Researcher: The site on UPF0306 protein PM1958 from Pasteurella multocida mixes aromatic and aliphatic side chains with polar loops and exposed backbone. A binder has to cover the greasy parts without stranding the polar groups.

The target is: MHKRVVDFIKKQYLFTLACTENNLPWANAFYYVFDEKENRLIYITGDQTHHAKVLRNNSRVAGTIFVPTKFVPSLQGVQFTGRSSQLFSTQAEQARALYKTEYSHHLIDQLTVWQVELEYVRLVDNSLGLFSTIEWRKGQVVEETDHYA

The starting 87-residue minibinder is: GKVVPSYEDFKKDLSEILKEIEASAGAKPAKAEKILKKLKILIDRYSNDTQMKATFESLYIFAEEKAGKEYNEEDQDLLNFLYIAMN

A model of the two together, with the target as the first chain:
């Protein structure tokens, strides 16, 4: 993943996550931690929430991470797609430990831990030039030109 | 039979107590005691569900520690975190 995309995602802390059930969309915001090594977003939520029920039946998600601004040259944001699933056992405890490097709340130990495995990411960053985008896809073949980040 | 509270009942109770906690910032000790009594009732009401019970236990700890105090930015972030995670 390009360094500018990684750096942007690491700087933010709140995403909007969209899920769907029978073509009915639902969206929620979450505080997240980016796991750069695994290209995933980790979040915490209650197991009886509406989005948890939807996601157990359909893991397909999309989402956004945007810095709010009315000034066009400052527009920065990420659009993404992926799969969101609940983690269990050792995987849950490893993800929870990573989450706790950024957030301190005892409820974190009591709630379910979830991930978004990123499949596609698009950074929009007008500071790189108007209409500039940087994209990443899971399983993308690394080319020599991809070394300039 | 005994009526078991629903998740919708939980969300309503959570929203109501969060409003009272927010309104109690910097308030006199008597108002904090009233909130702590309500939280003990809520902890008991949801005692059969680990996450719902833990939610009100977390708020009890917060309300006890912040009794008579103003809420700083970290306190607000903590309340927002809890609400978002359970909503």
């Amino acid at each position: 993943m390009h360094k500018r995309v990684v750096d942007f995602i690491k700087k933010q802390y709140l995403f909007t996550l969209a899920c769907t059930e029978n073509n009915l969309p639902w969206a929620n915001a979450f505080y997240y931690v980016f796991d750069e090594k695994e290209n995933r977003l980790i979040y915490i939520t209650g197991d009886q929430t509406h989005h948890a029920k939807v996601l157990r039946n359909n893991s397909r998600v999309a989402g956004t991470i945007f810095v709010p601004t009315k000034f066009v040259p400052s527009l920065q944001g990420v659009q993404f797609t992926g799969r969101s699933s609940q983690l269990f056992s050792t995987q849950a405890e490893q993800a929870r430990a990573l989450y706790k490097t950024e957030y301190s709340h005892h409820l974190i130990d009591q709630l379910t831990v979830w991930q978004v495995e990123l499949e596609y990411v698009r950074l929009v960053d007008n500071s790189l030039g108007l209409f500039s985008t940087i994209e990443w896809r899971k399983g993308q073949v690394v080319e020599e030109t991809d070394h300039y980040a | 039979g005994k009526v078991v509270p629903s998740y919708e009942d939980f969300k309503k109770d959570l929203s109501e107590i969060l409003k009272e906690i927010e309104a109690s910032a910097g308030a006199k000790p008597a108002k904090a005691e009233k909130i702590l009594k309500k939280l003990k009732i809520l902890i008991d009401r949801y005692s059969n569900d680990t996450q719902m019970k833990a939610t009100f236990e977390s708020l009890y700890i917060f309300a006890e520690e912040k009794a008579g105090k103003e809420y700083n930015e970290e306190d607000q972030d903590l309340l927002n975190f809890l609400y978002i995670a359970m909503n």

Modeller: Every structure and binding verdict here comes from computation, not experiment. The binder's fourth helix lies against target Y31, Y99, H105 and L107, and hydrogen-bonds to T45 and G46. Its third helix meets target D47, H106, Q110 and L111. Each variant is compared with the parent sequence, the best binder so far, and only improvements carry forward.

Researcher: Would K31→D with N80→Q hurt the binder's grip?

Modeller: Yes, predicted binding weakens. Binder position 31 has no steady target contact in either form, and position 80 only grazes target Y31, so the contacts don't explain the loss.

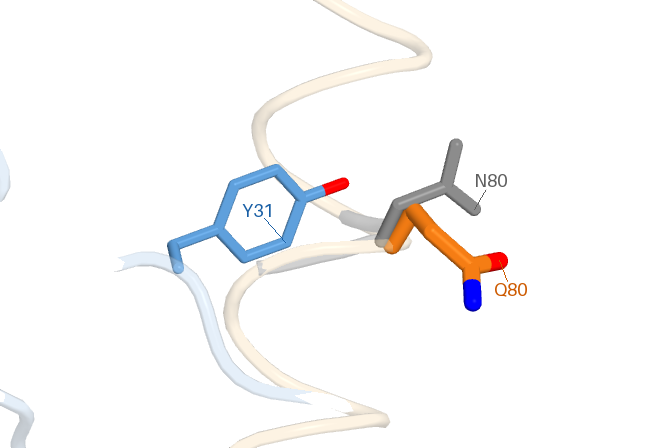
N80→Q beside target Y31, with the old side chain gray, the new one orange and target residues blue. Throughout, dashed lines are the polar contacts of just the one model drawn; the text follows the consensus of the predictions, so the two can differ.

Researcher: What does A54→W do to affinity?

Modeller: It lowers predicted affinity sharply. The alanine, in the third helix, rests against target Q110. With tryptophan there is no reliable bound arrangement to inspect, though the ring may simply be too large.

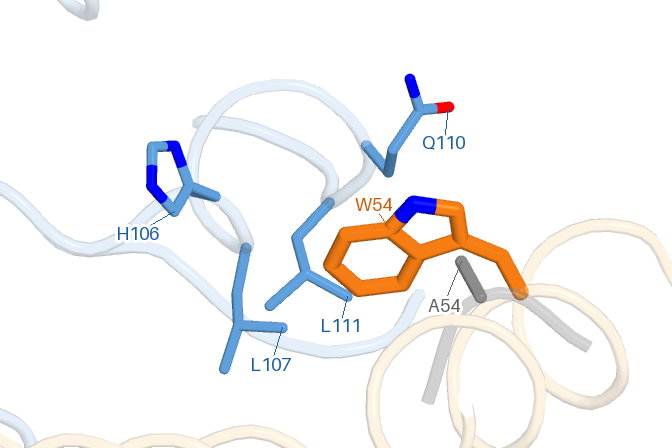
A54→W with target H106, L107, Q110 and L111.

Researcher: Is L82→V with I84→L bad news for binding?

Modeller: No, the prediction improves, and this becomes the parent sequence. Valine keeps the contact with target L107, while leucine at 84 reaches target A29 as well as Y31. Binder N80 also settles against target Y31, and binder F81 against L107. The helix may seat better, but neither replacement can take sole credit.

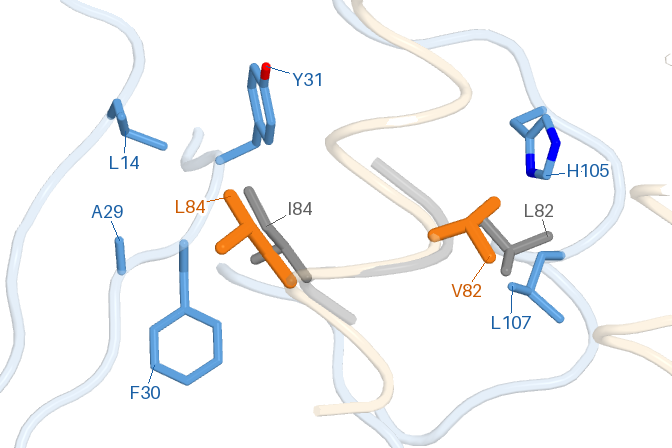
L82→V and I84→L with target A29, Y31 and L107.

Researcher: How would you describe the impact of D49→Y with L84→I?

Modeller: Negative, by prediction. The binder's loop residue 49 loses its hydrogen bond to target Q48, and isoleucine at 84 gives up target A29. Either loss could matter.

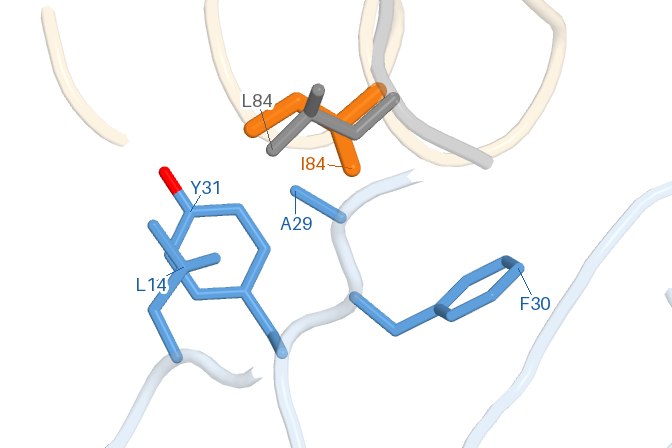
L84→I with target L14, A29, F30 and Y31.

Researcher: Would A85→Y hurt the grip?

Modeller: Yes, modelled binding is far weaker. Tyrosine keeps alanine's backbone bonds to target T45 and G46, touches I44, L107 and L111, and hydrogen-bonds to Y99. But binder F81 loses target I44 and Y99, suggesting that the new ring competes for its space.

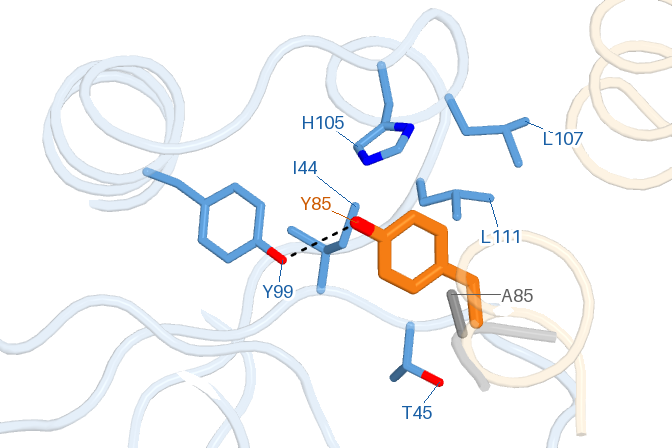
A85→Y among target I44, Y99, L107 and L111.

Researcher: What does V82→W do to affinity?

Modeller: Predicted affinity falls steeply. Tryptophan retains target L107 and adds a hydrogen bond to H105, yet binder F81 loses L107. Bulk here probably disturbs the neighbouring packing more than the new bond repays.

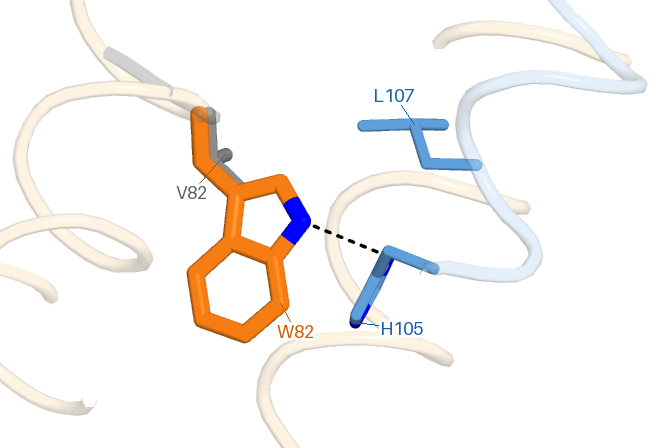
V82→W beside target H105 and L107.

Researcher: Is Q51→V bad news?

Modeller: Yes, binding is expected to weaken. From the third helix, glutamine hydrogen-bonds to the backbone of target D47 and lies against L111. Valine is shorter, cannot make that bond, and merely brushes target Q110 and L111.

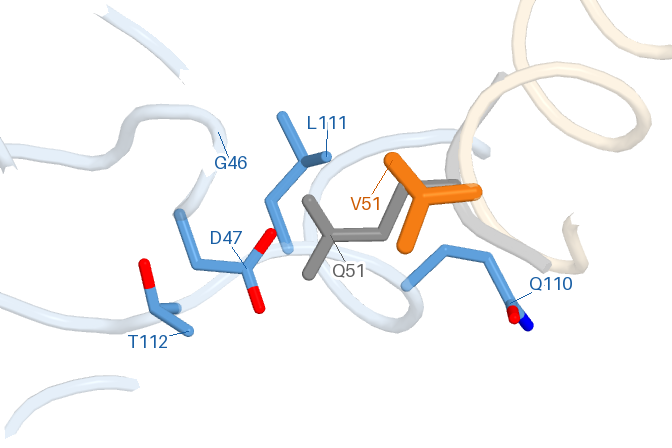
Q51→V with target D47, Q110 and L111.

Researcher: What is the impact of D77→L with M86→K?

Modeller: Strongly negative in the prediction. Leucine rests on target Y31, which aspartate only grazes, while binder N80 and F81 lose that ring. Lysine keeps methionine's contact with target L111 but loses G46. A charge in greasy surroundings could be costly, though this variant cannot separate the replacements.

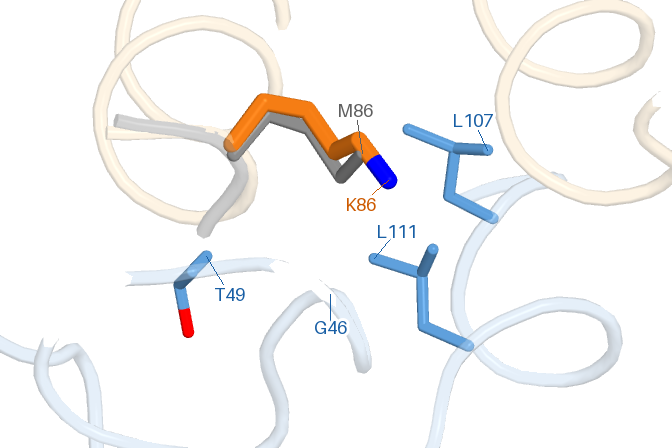
M86→K with target G46, T49, L107 and L111.

Researcher: Would A54→M with N87→L loosen the binder's hold?

Modeller: Yes, computed binding weakens. Methionine still meets target Q110, while leucine at the binder's end loses asparagine's faint contacts with target T49 and H51. Binder Q51 and V82 lose packing against target D47 and L107, respectively. Crowding at 54 would fit the tryptophan result, but isn't isolated here.

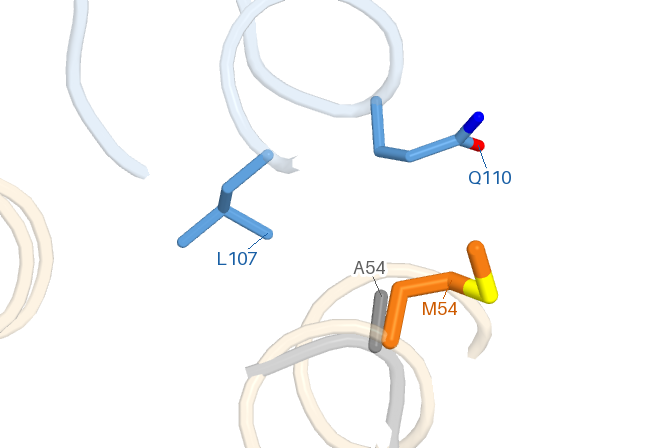
A54→M beside target L107 and Q110.

Researcher: What does F81→I do to affinity?

Modeller: It lowers the predicted affinity. Phenylalanine spans target Y31, I44, Y99, L107 and I108. Isoleucine keeps Y31 and I44 and picks up Y103, but loses the rest. Being hydrophobic seems insufficient without the ring's reach.

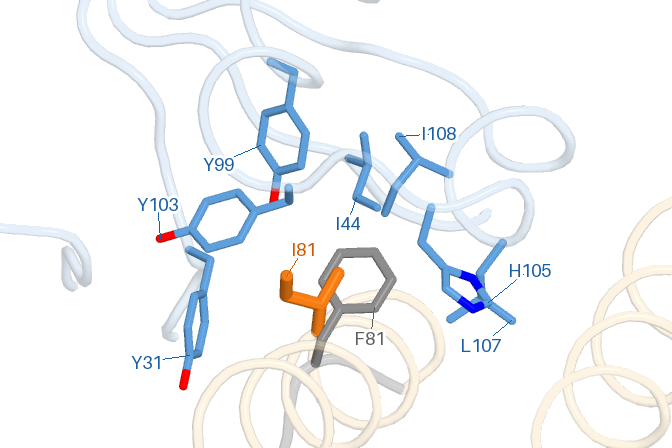
F81→I among target Y31, I44, Y99, Y103 and L107.

Researcher: Is Q51→N with L78→Q bad news for binding?

Modeller: Yes, the prediction worsens. Asparagine keeps the bond to target D47's backbone and adds one to Q110's, while glutamine at 78 stays on target H105 and bonds to S104's backbone. However, binder D49 loses its bond to target Q48 and sits near the like-charged D47. That repulsion, or the cost of stripping water from glutamine, may outweigh the gains.

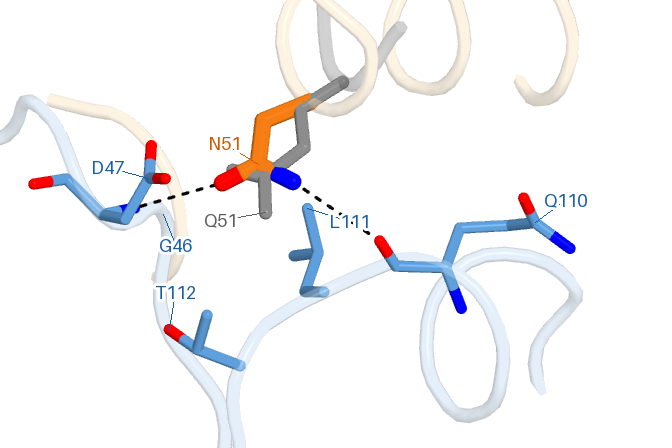
Q51→N with target D47, Q110 and L111.

Researcher: How would you describe the impact of A85→S with N87→F?

Modeller: Probably negative, though the prediction leaves doubt. Serine keeps alanine's backbone bonds and adds a hydrogen bond to target I44's backbone. Phenylalanine, like asparagine, only skims the target. Binder Q51 loses packing on target D47, but no clear cause emerges.

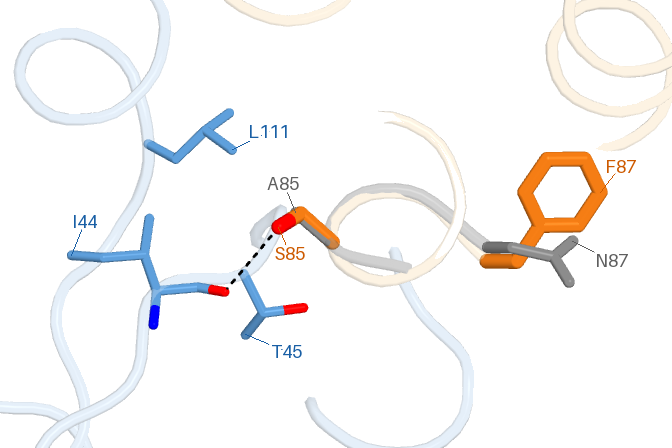
A85→S and N87→F, with target I44, T45 and L111.

Researcher: Would F81→T hurt the grip?

Modeller: Yes, predicted binding is much weaker. Threonine touches only target H105, abandoning the hydrophobic cluster around I44 and Y99, and binder V82 loses target L107. A small polar group apparently fills this space even less well than isoleucine.

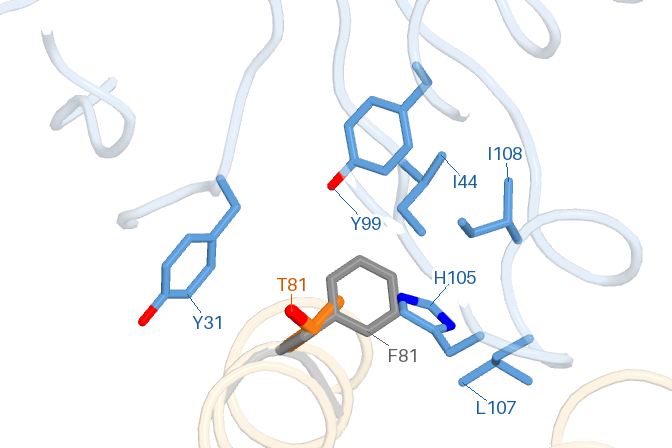
F81→T among target Y31, I44, Y99, H105 and L107.

Researcher: What does L78→F do to affinity?

Modeller: It raises predicted affinity and joins the parent sequence. Both side chains lie against target H105, but a flat aromatic ring may cover the histidine better. Binder D77 also gains packing against target Y31.

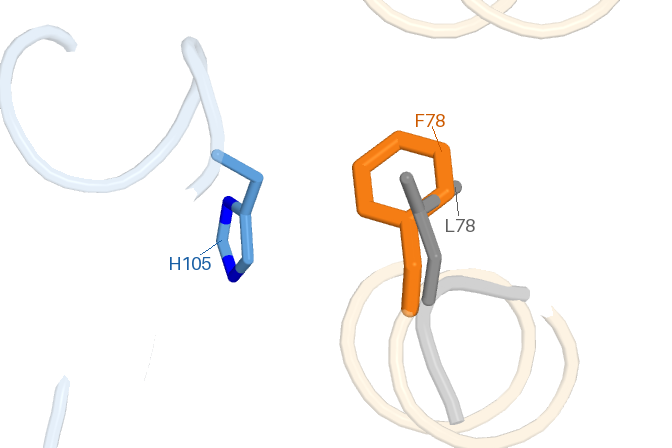
L78→F beside target H105.

Researcher: Is D77→R bad news?

Modeller: Neither good nor bad: modelled binding holds about steady, so the parent sequence keeps aspartate. Arginine gives up the hydrogen bond and close packing with target Y31, while binder N80 gains a bond to that tyrosine, perhaps compensating.

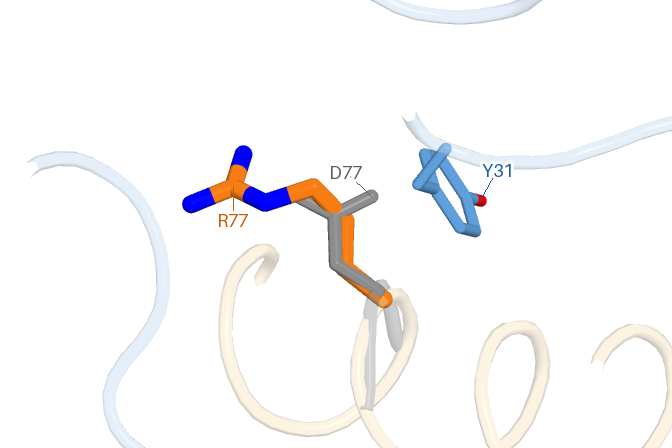
D77→R beside target Y31.

Researcher: What is the impact of D49→H?

Modeller: Negative, as computed. Histidine preserves the hydrogen bond to target Q48 and adds packing against it, so the contacts leave the decline unexplained.

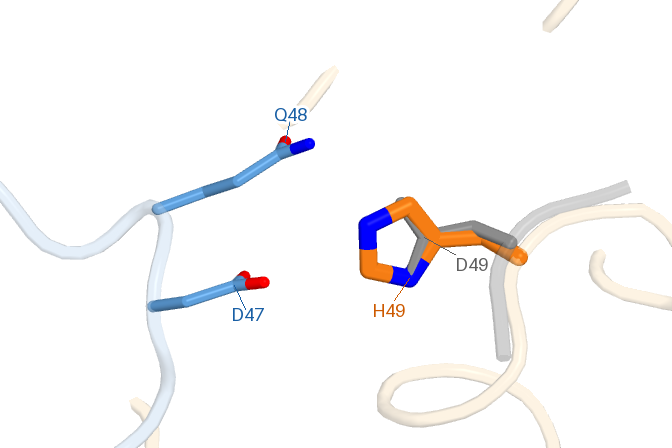
D49→H with target D47 and Q48.

Researcher: Would D77→L alone hurt the grip?

Modeller: No, predicted binding improves slightly, and the parent sequence takes it. Leucine loses aspartate's hydrogen bond to target Y31 but lies against both Y31 and Y103, while binder N80 takes over the bond. This points to M86→K as the likelier problem in the earlier pair, although the parent sequence has since changed.

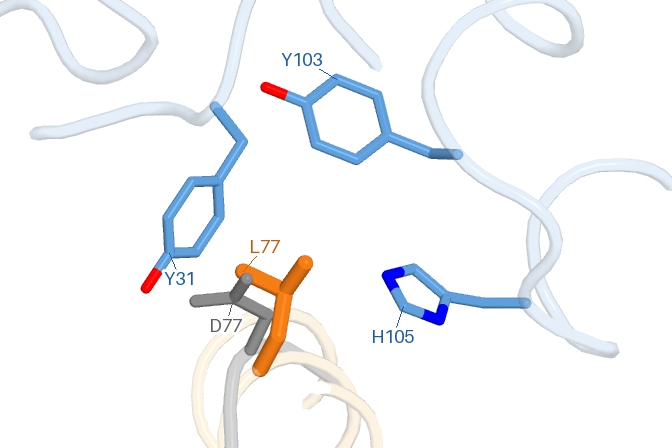
D77→L with target Y31, Y103 and H105.

Researcher: What does S58→T do to affinity?

Modeller: Expected affinity drops. Serine, in the third helix, only brushes target H106 and L107. Threonine presses on L107, and binder F81 loses target L111, so the extra methyl may shift the nearby packing.

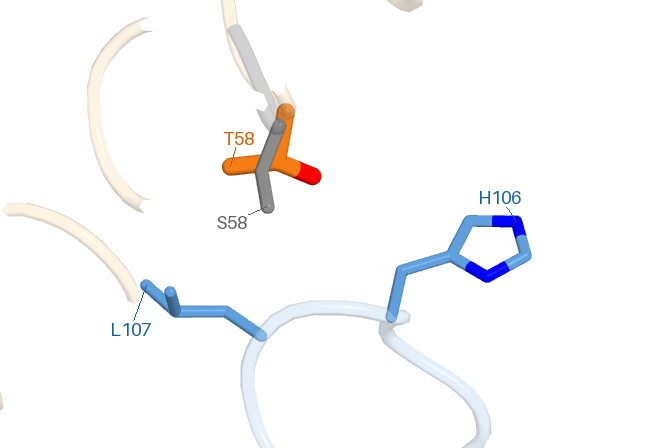
S58→T beside target H106 and L107.

Researcher: Is I61→L with N80→L bad news for binding?

Modeller: Yes, predicted binding weakens. Position 61 makes firmer contact with target H106, but leucine at 80 touches target Y31 without asparagine's hydrogen bond. Binder F81 also loses Y31, and binder L84 its backbone bond to target N28. These losses plausibly dominate, though neither replacement is isolated.

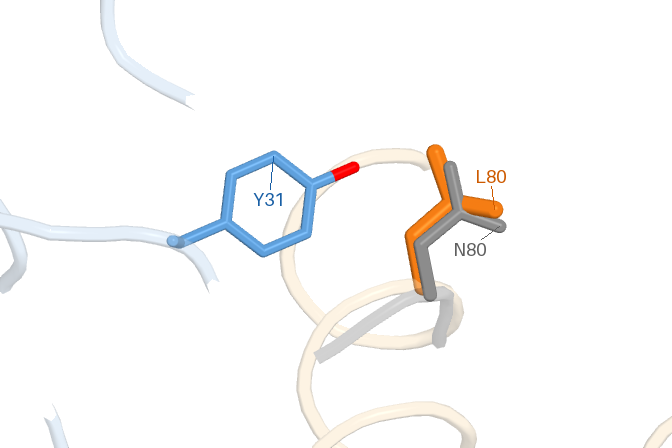
N80→L beside target Y31.

Researcher: Which design ranks best overall?

Modeller: The one carrying D77→L, L78→F, L82→V and I84→L, all in the fourth helix. Its predicted binding is far better than the start's, and its interface is confidently modelled.

Its sequence is: GKVVPSYEDFKKDLSEILKEIEASAGAKPAKAEKILKKLKILIDRYSNDTQMKATFESLYIFAEEKAGKEYNEEDQLFLNFVYLAMN

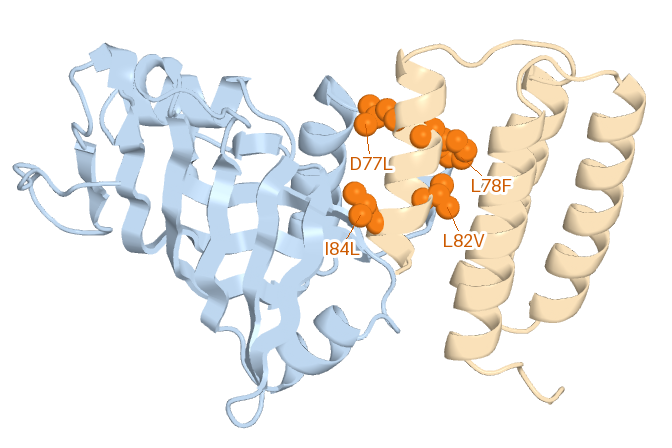
The final complex, with the target pale blue, the binder pale orange and side chains that differ from the start as orange spheres.

Researcher: What does this target want from a binder?

Modeller: The predictions favor a closely fitted hydrophobic helix centred on binder F81, whose ring reaches target Y31, I44, Y99, H105, L107 and L111. Around it they favor phenylalanine at 78 against target H105, the pairing of valine at 82 and leucine at 84 against target L107 and A29, and, slightly, leucine at 77 beside target Y31 and Y103. Binder A85 is best left small where its backbone bonds to target T45 and G46, and methionine seems preferable to lysine at 86.

The favored polar contacts run from binder Q51 to target D47's backbone, from binder D49 to target Q48 and, less certainly, from binder N80 to target Y31. The predictions argue against large aromatics at binder positions 54, 82 and 85, threonine at 58, and smaller side chains at 81. Added contacts tend not to help when they come at the expense of that central ring's packing.